Replacement by replacement: a nanobody against SpaK

The target is SpaK, a type III secretion system chaperone from Betaproteobacteria: MDMQNLDIATLVKAALQHLGFPGGPVKDIDGHSTICFNFDDAPSIYLVKDEYSVWLWSRISEFNESAMAQYGNDLLTHLMEPQAYLQMGQPILAERDGYLEYRGALHQDFLQSPESFGFSLQSFFNSMSDAHEIVNR

The starting nanobody, numbered sequentially rather than by an antibody scheme, is: QVQLQESGGGLVQAGGSLRLSCAASGTIVSRMYMGWYRQAPGKERELVAGINSAGLKIYADSVKSRFTISRDNAKNTVYLQMNSLKPEDTAVYYCAAAEPGREEPDYWGQGTQVTVSS

Modelled complex:
């Protein structure tokens, strides 16, 4: 897929309409192709387009090594579940700037329509929310 | 015919709170998208918070954690609880409604002024 020709803002607006929201203005957070979805009871989802892919990511907790001993097995089990909408089939967990980040690059087949993109966004939200619950118990 | 009436605006000092109300008639708010929008002088109208018919809520990044949208189906009313107000929140706030599948809201209220002083 040619990522430079992908109109991500139009795709996002159409996916939001599919989810029952009018396709209003979508704000860039840092002046680039980063888009933020904010929720009431869940971590925000950030969407960024780079040269090769579209990434979704969330900060699911502050990073805490001693707390990780309590939830590590459950989190690893969660990360092992297949997620076909992701390019590598699974999400990535990373520490960045003191936060635990849940990341996934979307598979190209899920960037072809608002419906498939909306499915990916919902699937990432559900999966990220499960990880968020694991790490904050 | 659908009518939306905002109330609860006013003048408040920075750090304060306000609760906006949007009473609807001619429709059922639980079957619609309902949203709060704001427009400051010289700026474009922007989404503040939205709630869809399924109850999923979204927020602008600038108001996340400070503002809360809610719906009271018995009163056919949507609320915006605004906490930790900043001068940058000064704007006319509009309630809006959309039927499912719309690209933009179908119905708008008249707006209510919120002014946050330092």
């Amino acid at each position: 897929m040619d990522m430079q020709n992908l109109d991500i803002a139009t795709l996002v607006k159409a996916a939001l309409q599919h989810l029952g929201f009018p396709g209003g203005p979508v704000k860039d957070i840092d002046g680039h192709s980063t888009i933020c979805f904010n929720f009431d009871d869940a971590p925000s989802i950030y969407l960024v387009k780079d040269e090769y892919s579209v990434w979704l990511w969330s900060r699911i907790s502050e990073f805490n090594e001693s707390a990780m001993a309590q939830y590590g097995n459950d989190l690893l089990t969660h990360l092992m579940e297949p997620q076909a909408y992701l390019q590598m089939g699974q999400p990535i967990l990373a520490e960045r700037d003191g936060y635990l980040e849940y990341r996934g690059a979307l598979h190209q087949d899920f960037l072809q329509s608002p419906e498939s993109f909306g499915f990916s966004l919902q699937s990432f939200f559900n999966s990220m929310s499960d990880a968020h619950e694991i790490v904050n118990r | 015919q659908v009518q939306l009436q905002e109330s609860g605006g006013g003048l408040v000092q920075a750090g304060g709170s306000l609760r906006l109300s949007c009473a609807a008639s001619g429709t059922i708010v639980s079957r619609m998208y309902m949203g709060w929008y704001r427009q400051a002088p010289g700026k474009e109208r922007e989404l503040v918070a939205g709630i869809n018919s399924a109850g999923l809520k979204i927020y602008a990044d600038s108001v996340k954690s400070r503002f809360t949208i809610s719906r009271d189906n018995a009163k056919n009313t949507v609320y915006l609880q605004m906490n930790s107000l900043k001068p940058e929140d000064t704007a006319v706030y509009y309630c809006a409604a959309a039927e499912p599948g719309r690209e933009e809201p179908d119905y708008w209220g008249q707006g209510t002024q919120v002014t946050v002083s330092s």

All structures and binding outcomes described here come from computation, not from measurement.

What happens when the binder takes L56Y and Y59H in CDR2 along with E104I in CDR3? The mutant underperforms the starting design in silico, so that design remains the parent sequence. In the parent, Leu56 rests against the target's Phe21 and Phe39, Tyr59 hydrogen bonds to the target's Asn38 and Asp40, and Glu104 only grazes the target's Pro22. The mutant cannot be placed reliably on SpaK, and no single replacement can be blamed.

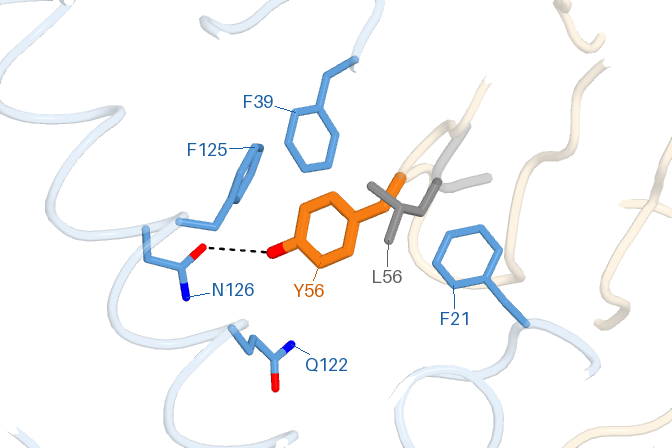
L56Y near target Phe21, Phe39, Gln122 and Phe125, with the old side chain in gray, the new one in orange and target residues in blue. Here and below, any dashes link polar atoms that lie close in one sampled model; the text follows the consensus of the predictions, so the two can differ.

How does Y33L, in the binder's CDR1, fare? It is predicted to impair binding. Tyr33 lies against the target's Phe21 and Pro22. Leucine keeps the position hydrophobic, but the mutant has no dependable binding arrangement, so the contacts leave the loss unexplained.

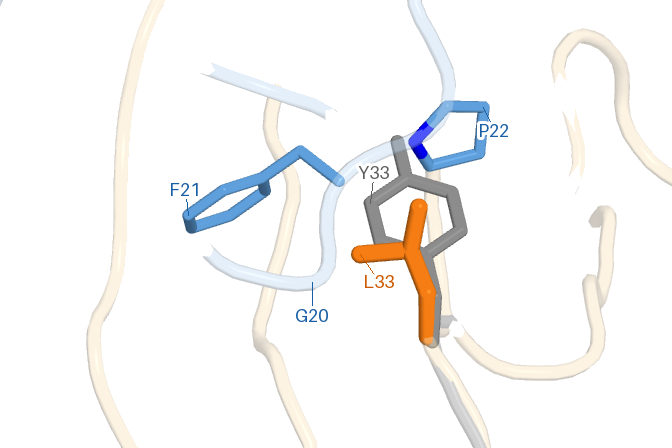
Y33L overlaid on the parent's pose, beside target Gly20, Phe21 and Pro22.

What does Y59I do in CDR2? Predicted binding is improved, and this mutant becomes the parent sequence. Ile59 gives up tyrosine's hydrogen bond to the target's Asp40, but keeps the backbone-to-backbone hydrogen bond with the target's Asn38 and sits against both Asn38 and Phe39. A beta-branched side chain favors an extended backbone, which may suit pairing with this strand of SpaK.

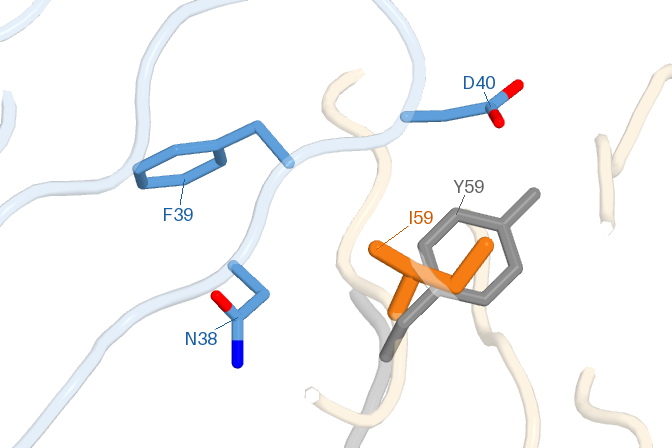
Y59I with target Asn38, Phe39 and Asp40.

What if V29I and R31L in CDR1 are combined with the reversal I59Y? The combination is computed to be unfavorable. Binder positions 29 and 31 make no lasting contact with SpaK before or after, while Tyr59 recovers its hydrogen bond to the target's Asp40. The result agrees with the preference for isoleucine just seen in isolation, although the CDR1 replacements may also contribute.

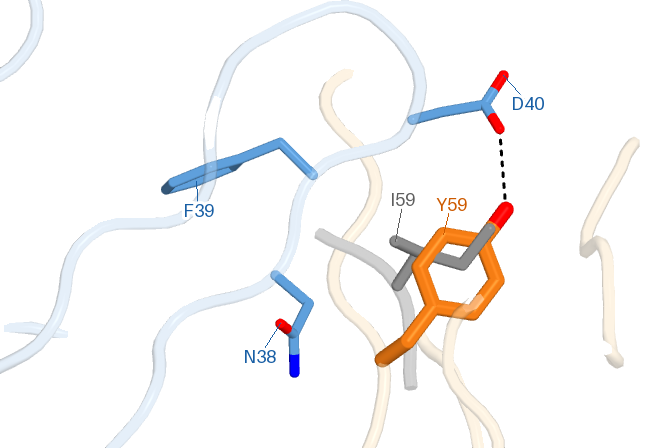
I59Y alongside target Asn38, Phe39 and Asp40.

How does the binder respond to Y33E, G50N and N52R together? Predicted binding is sharply reduced. All three original residues lie by the target's Phe21, and Asn52 also hydrogen bonds to the backbone of the target's Leu19. No convincing complex emerges for the mutant. Crowding charged and polar groups around an aromatic ring could be costly, but the three effects cannot be separated.

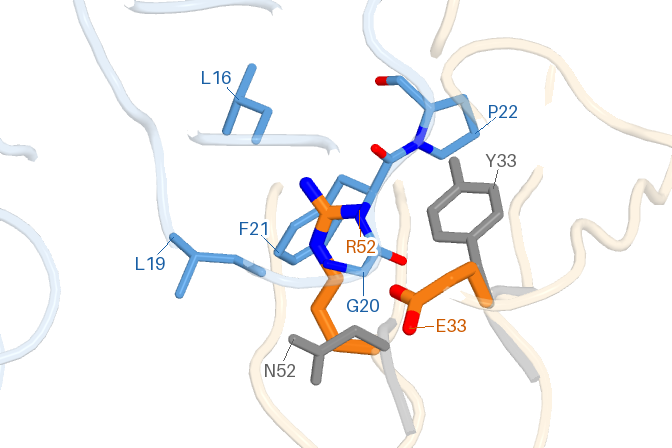
N52R and Y33E overlaid on the parent's pose, near target Leu19, Gly20, Phe21 and Pro22.

And G50Y on its own? This mutant underperforms badly in silico, with no reliable placement on the target. The binder's Gly50, in CDR2, just brushes the target's Phe21. Having no side chain, it probably leaves room for that ring or for neighboring binder residues, and a bulky tyrosine would take the room away.

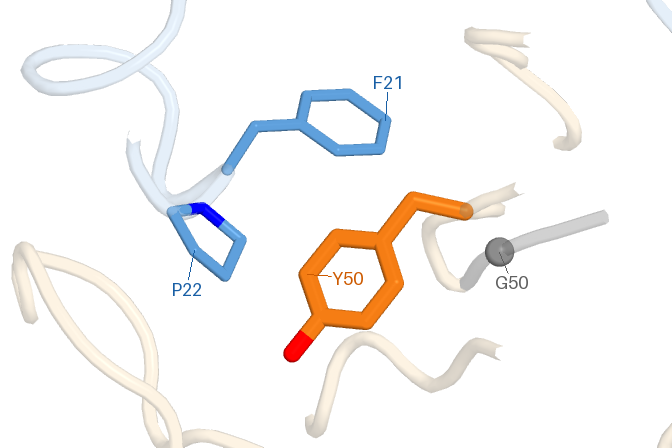
G50Y next to target Phe21 and Pro22.

What comes of shortening a CDR2 side chain with N52S? The replacement is predicted to impair binding. Ser52 touches the target's Gly20 and Phe21 but lacks asparagine's hydrogen bond to the Leu19 backbone, perhaps because it cannot reach. Elsewhere, binder Arg102 gains a backbone hydrogen bond with target Gly23, and binder Glu103 gains a salt bridge with target Lys13. These additions apparently do not make up the difference.

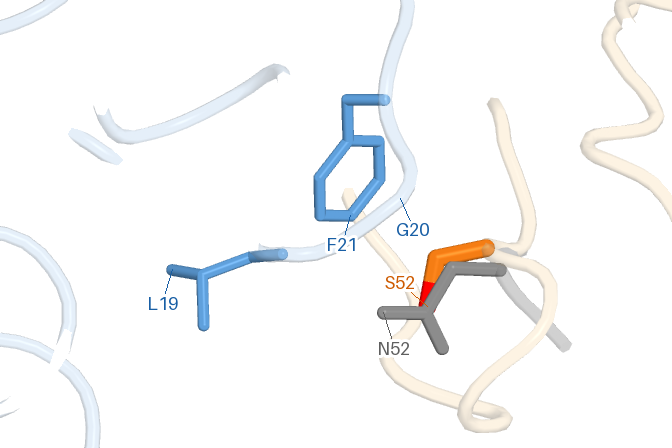
N52S with target Leu19, Gly20 and Phe21.

What is the effect of A54D and I58L in CDR2, plus P100S in CDR3? The mutant outperforms the parent sequence in silico, and all three replacements are carried forward. Leu58 lies against the target's Phe21 and Phe39, as Ile58 does in the parent, while binder positions 54 and 100 have no persistent target contact in either design. Leucine's different branching might fit the rings better, but the contacts do not reveal which replacement helps.

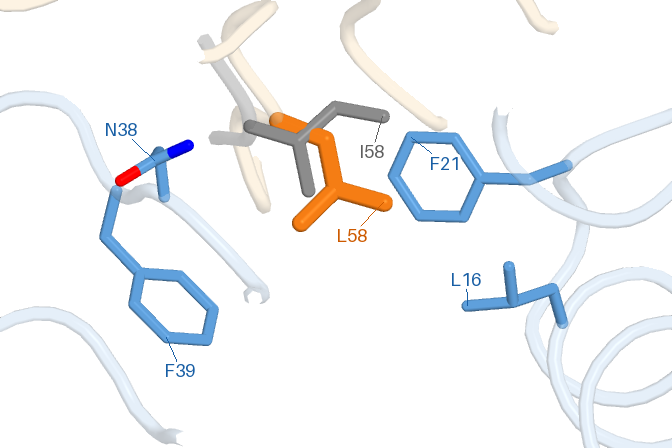
I58L among target Leu16, Phe21, Asn38 and Phe39.

How about N52D, which keeps the side chain's size and adds a charge? It is computed to be strongly unfavorable, and the mutant has no well-defined position on SpaK. The amide of binder Asn52 can donate a hydrogen bond to the backbone of target Leu19, whereas aspartate cannot, and its negative charge would sit beside target Phe21. Taken with the serine result, this suggests that the position needs a neutral donor of suitable length.

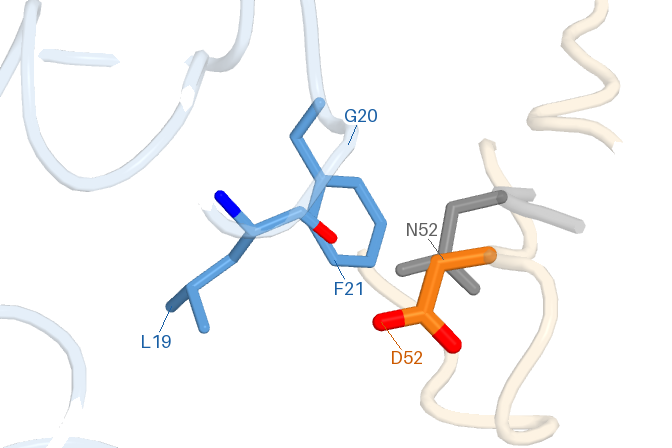
N52D beside target Leu19, Gly20 and Phe21.

What follows from making G50A, I51P and I59E at once in CDR2? Predicted binding is greatly reduced, with no trustworthy model of the complex. In the parent sequence, Gly50 and Ile51 lightly touch target Phe21, and Ile59 runs along target Asn38, Phe39 and Asp40. Proline could distort the binder's strand, glutamate could repel Asp40, and alanine could crowd Phe21, but none of these is tested alone.

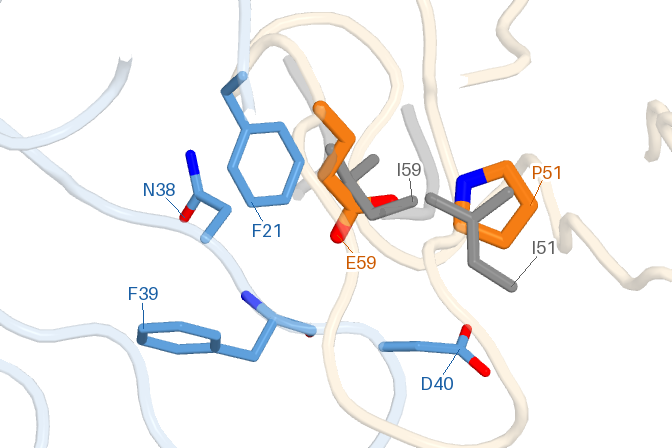
I59E and I51P overlaid on the parent's pose, with target Phe21, Asn38, Phe39 and Asp40.

Back in CDR1, what does Y33S do? It is predicted to improve binding by a wide margin, and the mutant becomes the parent sequence. Where Tyr33 leans on target Phe21 and Pro22, Ser33 meets target Gly20, and the surrounding interface rearranges. Binder Tyr37 now hydrogen bonds to the backbone of target Pro22, binder Leu47 reaches target Phe21, and binder Leu56 reaches target Gln122. Hydrogen bonds from binder Lys64 and Glu103 to the backbones of target Ala42 and Gly23, respectively, are lost.

A plausible reading is that a small residue lets this target loop settle against the nanobody's framework. That would also fit Y33L, since leucine may sacrifice the aromatic contact while remaining too large to allow the shift.

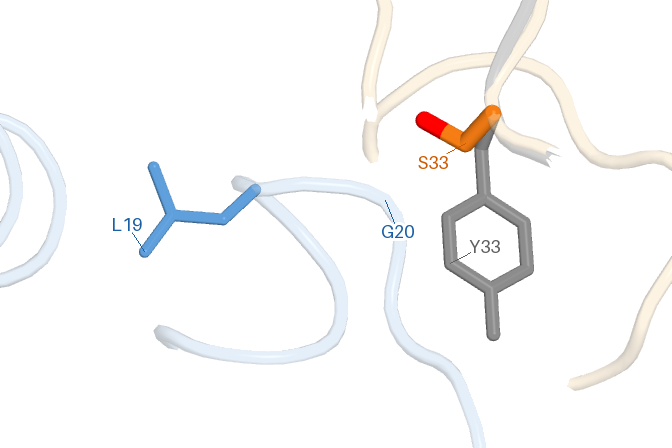
Y33S near target Leu19 and Gly20, with the earlier binder overlaid on the mutant's pose.

What does reversing a CDR3 charge with E99K do? Predicted binding is essentially unchanged, and the parent sequence keeps Glu99. Neither glutamate nor lysine holds a stable contact with SpaK here, which probably explains why the charge matters so little.

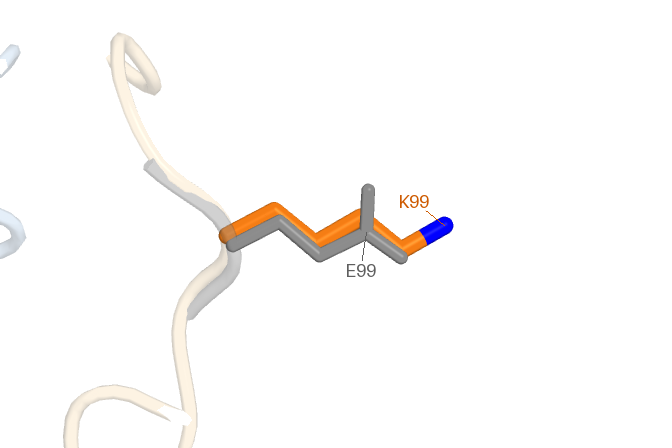
E99K in the binder, with no target residue near enough to draw.

How does K57R, in CDR2, compare? It performs about as well as the parent sequence in silico and is not kept. Both residues touch the target's Asp40 and pair with its backbone. Arginine adds salt bridges to target Asp40 and Asp41, while binder Thr68 loses its contact with Asp40. Salt bridges exposed to water often yield little net gain, which may be the case here.

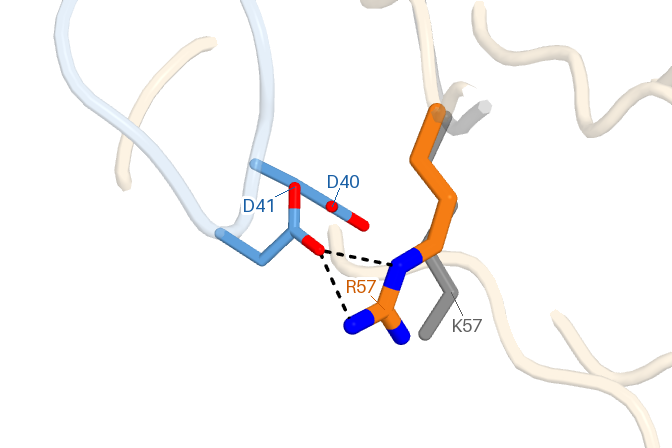
K57R with target Asp40 and Asp41.

What about adding a hydroxyl in CDR3 with A98S? The replacement is computed to be roughly neutral, so Ala98 stays. Serine sits against the target's Pro22 just as alanine does, and its hydroxyl finds no hydrogen bond partner on SpaK.

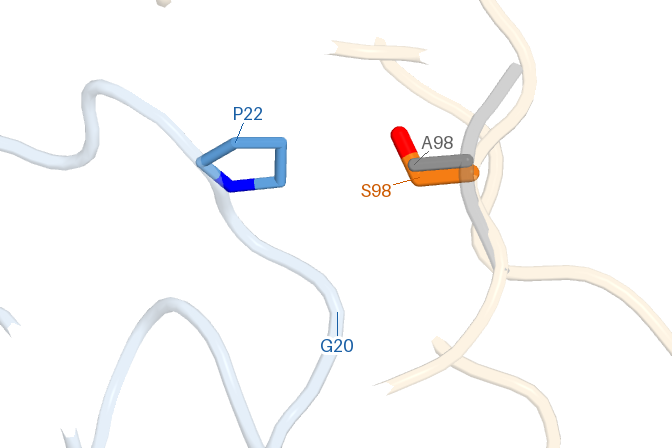
A98S near target Gly20 and Pro22.

And a larger side chain at the same position, A98L? Predicted binding is again about the same, and the parent sequence is retained. Leu98 keeps the contact with target Pro22 and extends to target Gly20, but binder Leu47 loses touch with target Pro25. The gain and the loss may cancel.

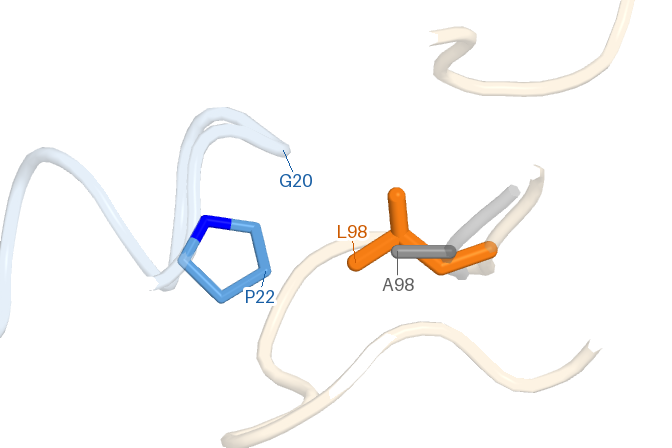
A98L beside target Gly20 and Pro22.

What happens with L58N in CDR2? It is predicted to impair binding severely. In the parent sequence, Leu58 nestles among the target's Phe21, Gly24, Pro25 and Phe39, whereas the mutant finds no dependable fit. Asparagine is similar in size but polar, and burying its amide against this nonpolar surface would probably cost hydrogen bonds to water without replacing them.

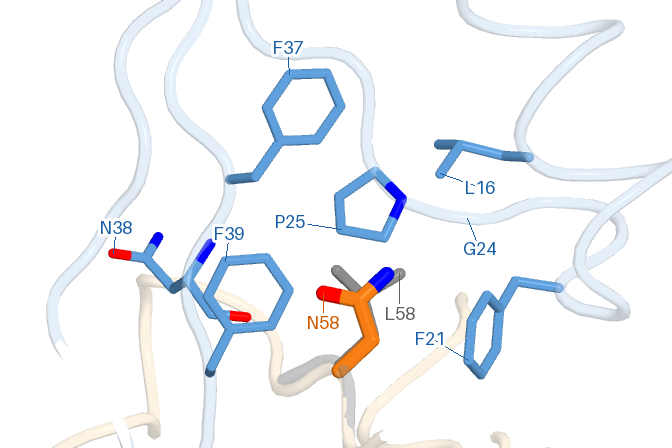
L58N overlaid on the parent's pose, among target Phe21, Gly24, Pro25 and Phe39.

The best design overall carries Y33S, A54D, I58L, Y59I and P100S, and it far outperforms the starting nanobody in silico: QVQLQESGGGLVQAGGSLRLSCAASGTIVSRMSMGWYRQAPGKERELVAGINSDGLKLIADSVKSRFTISRDNAKNTVYLQMNSLKPEDTAVYYCAAAESGREEPDYWGQGTQVTVSS

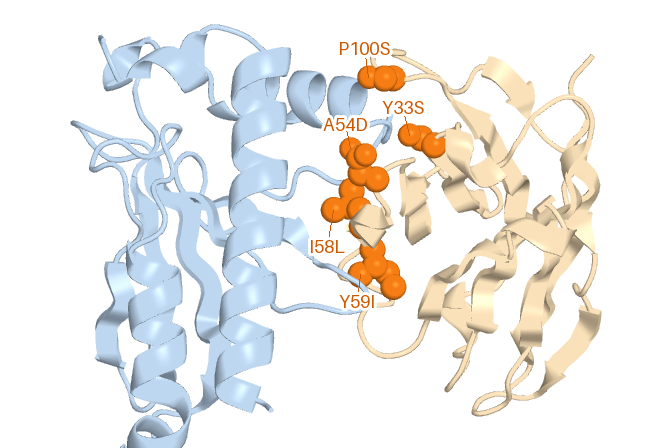
The whole final complex, with the target in pale blue, the binder in pale orange and side chains that differ from the start as orange spheres.

The predictions favor a binder that covers SpaK's Phe21 and Phe39 with aliphatic side chains. In the confidently modelled final complex, binder Leu56 and Leu58 touch both rings, and framework Leu47 covers target Phe21, Gly24 and Pro25. Next to this patch, binder Ile59 and Lys57 pair with the backbones of target Asn38 and Asp40. Isoleucine is preferred over tyrosine at 59, while lysine and arginine serve about equally at 57. The framework adds polar contacts, including a salt bridge from binder Asp61 to target Lys27 and a hydrogen bond from binder Lys64 to target Ser44.

Along the target's stretch from Leu19 to Pro22, the predictions favor space and well-placed hydrogen bonds. On the binder, that means a small serine at 33, glycine at 50, and asparagine at 52 to bond with the target's Leu19 backbone, with Tyr37 bonding to the target's Pro22 backbone. In the final model, CDR3 also reaches the backbones of target His18 and Gln17 through Ser100 and Gly101, and it tolerates the replacements tried at 98 and 99.

On this computed evidence, the things to avoid in the binder are a polar residue such as asparagine at 58, bulk at 50, leucine at 33, and serine or aspartate at 52. Extra salt bridges alone bring no predicted benefit in these mutants, and a close, uncrowded fit around the target's Phe21 appears to matter more.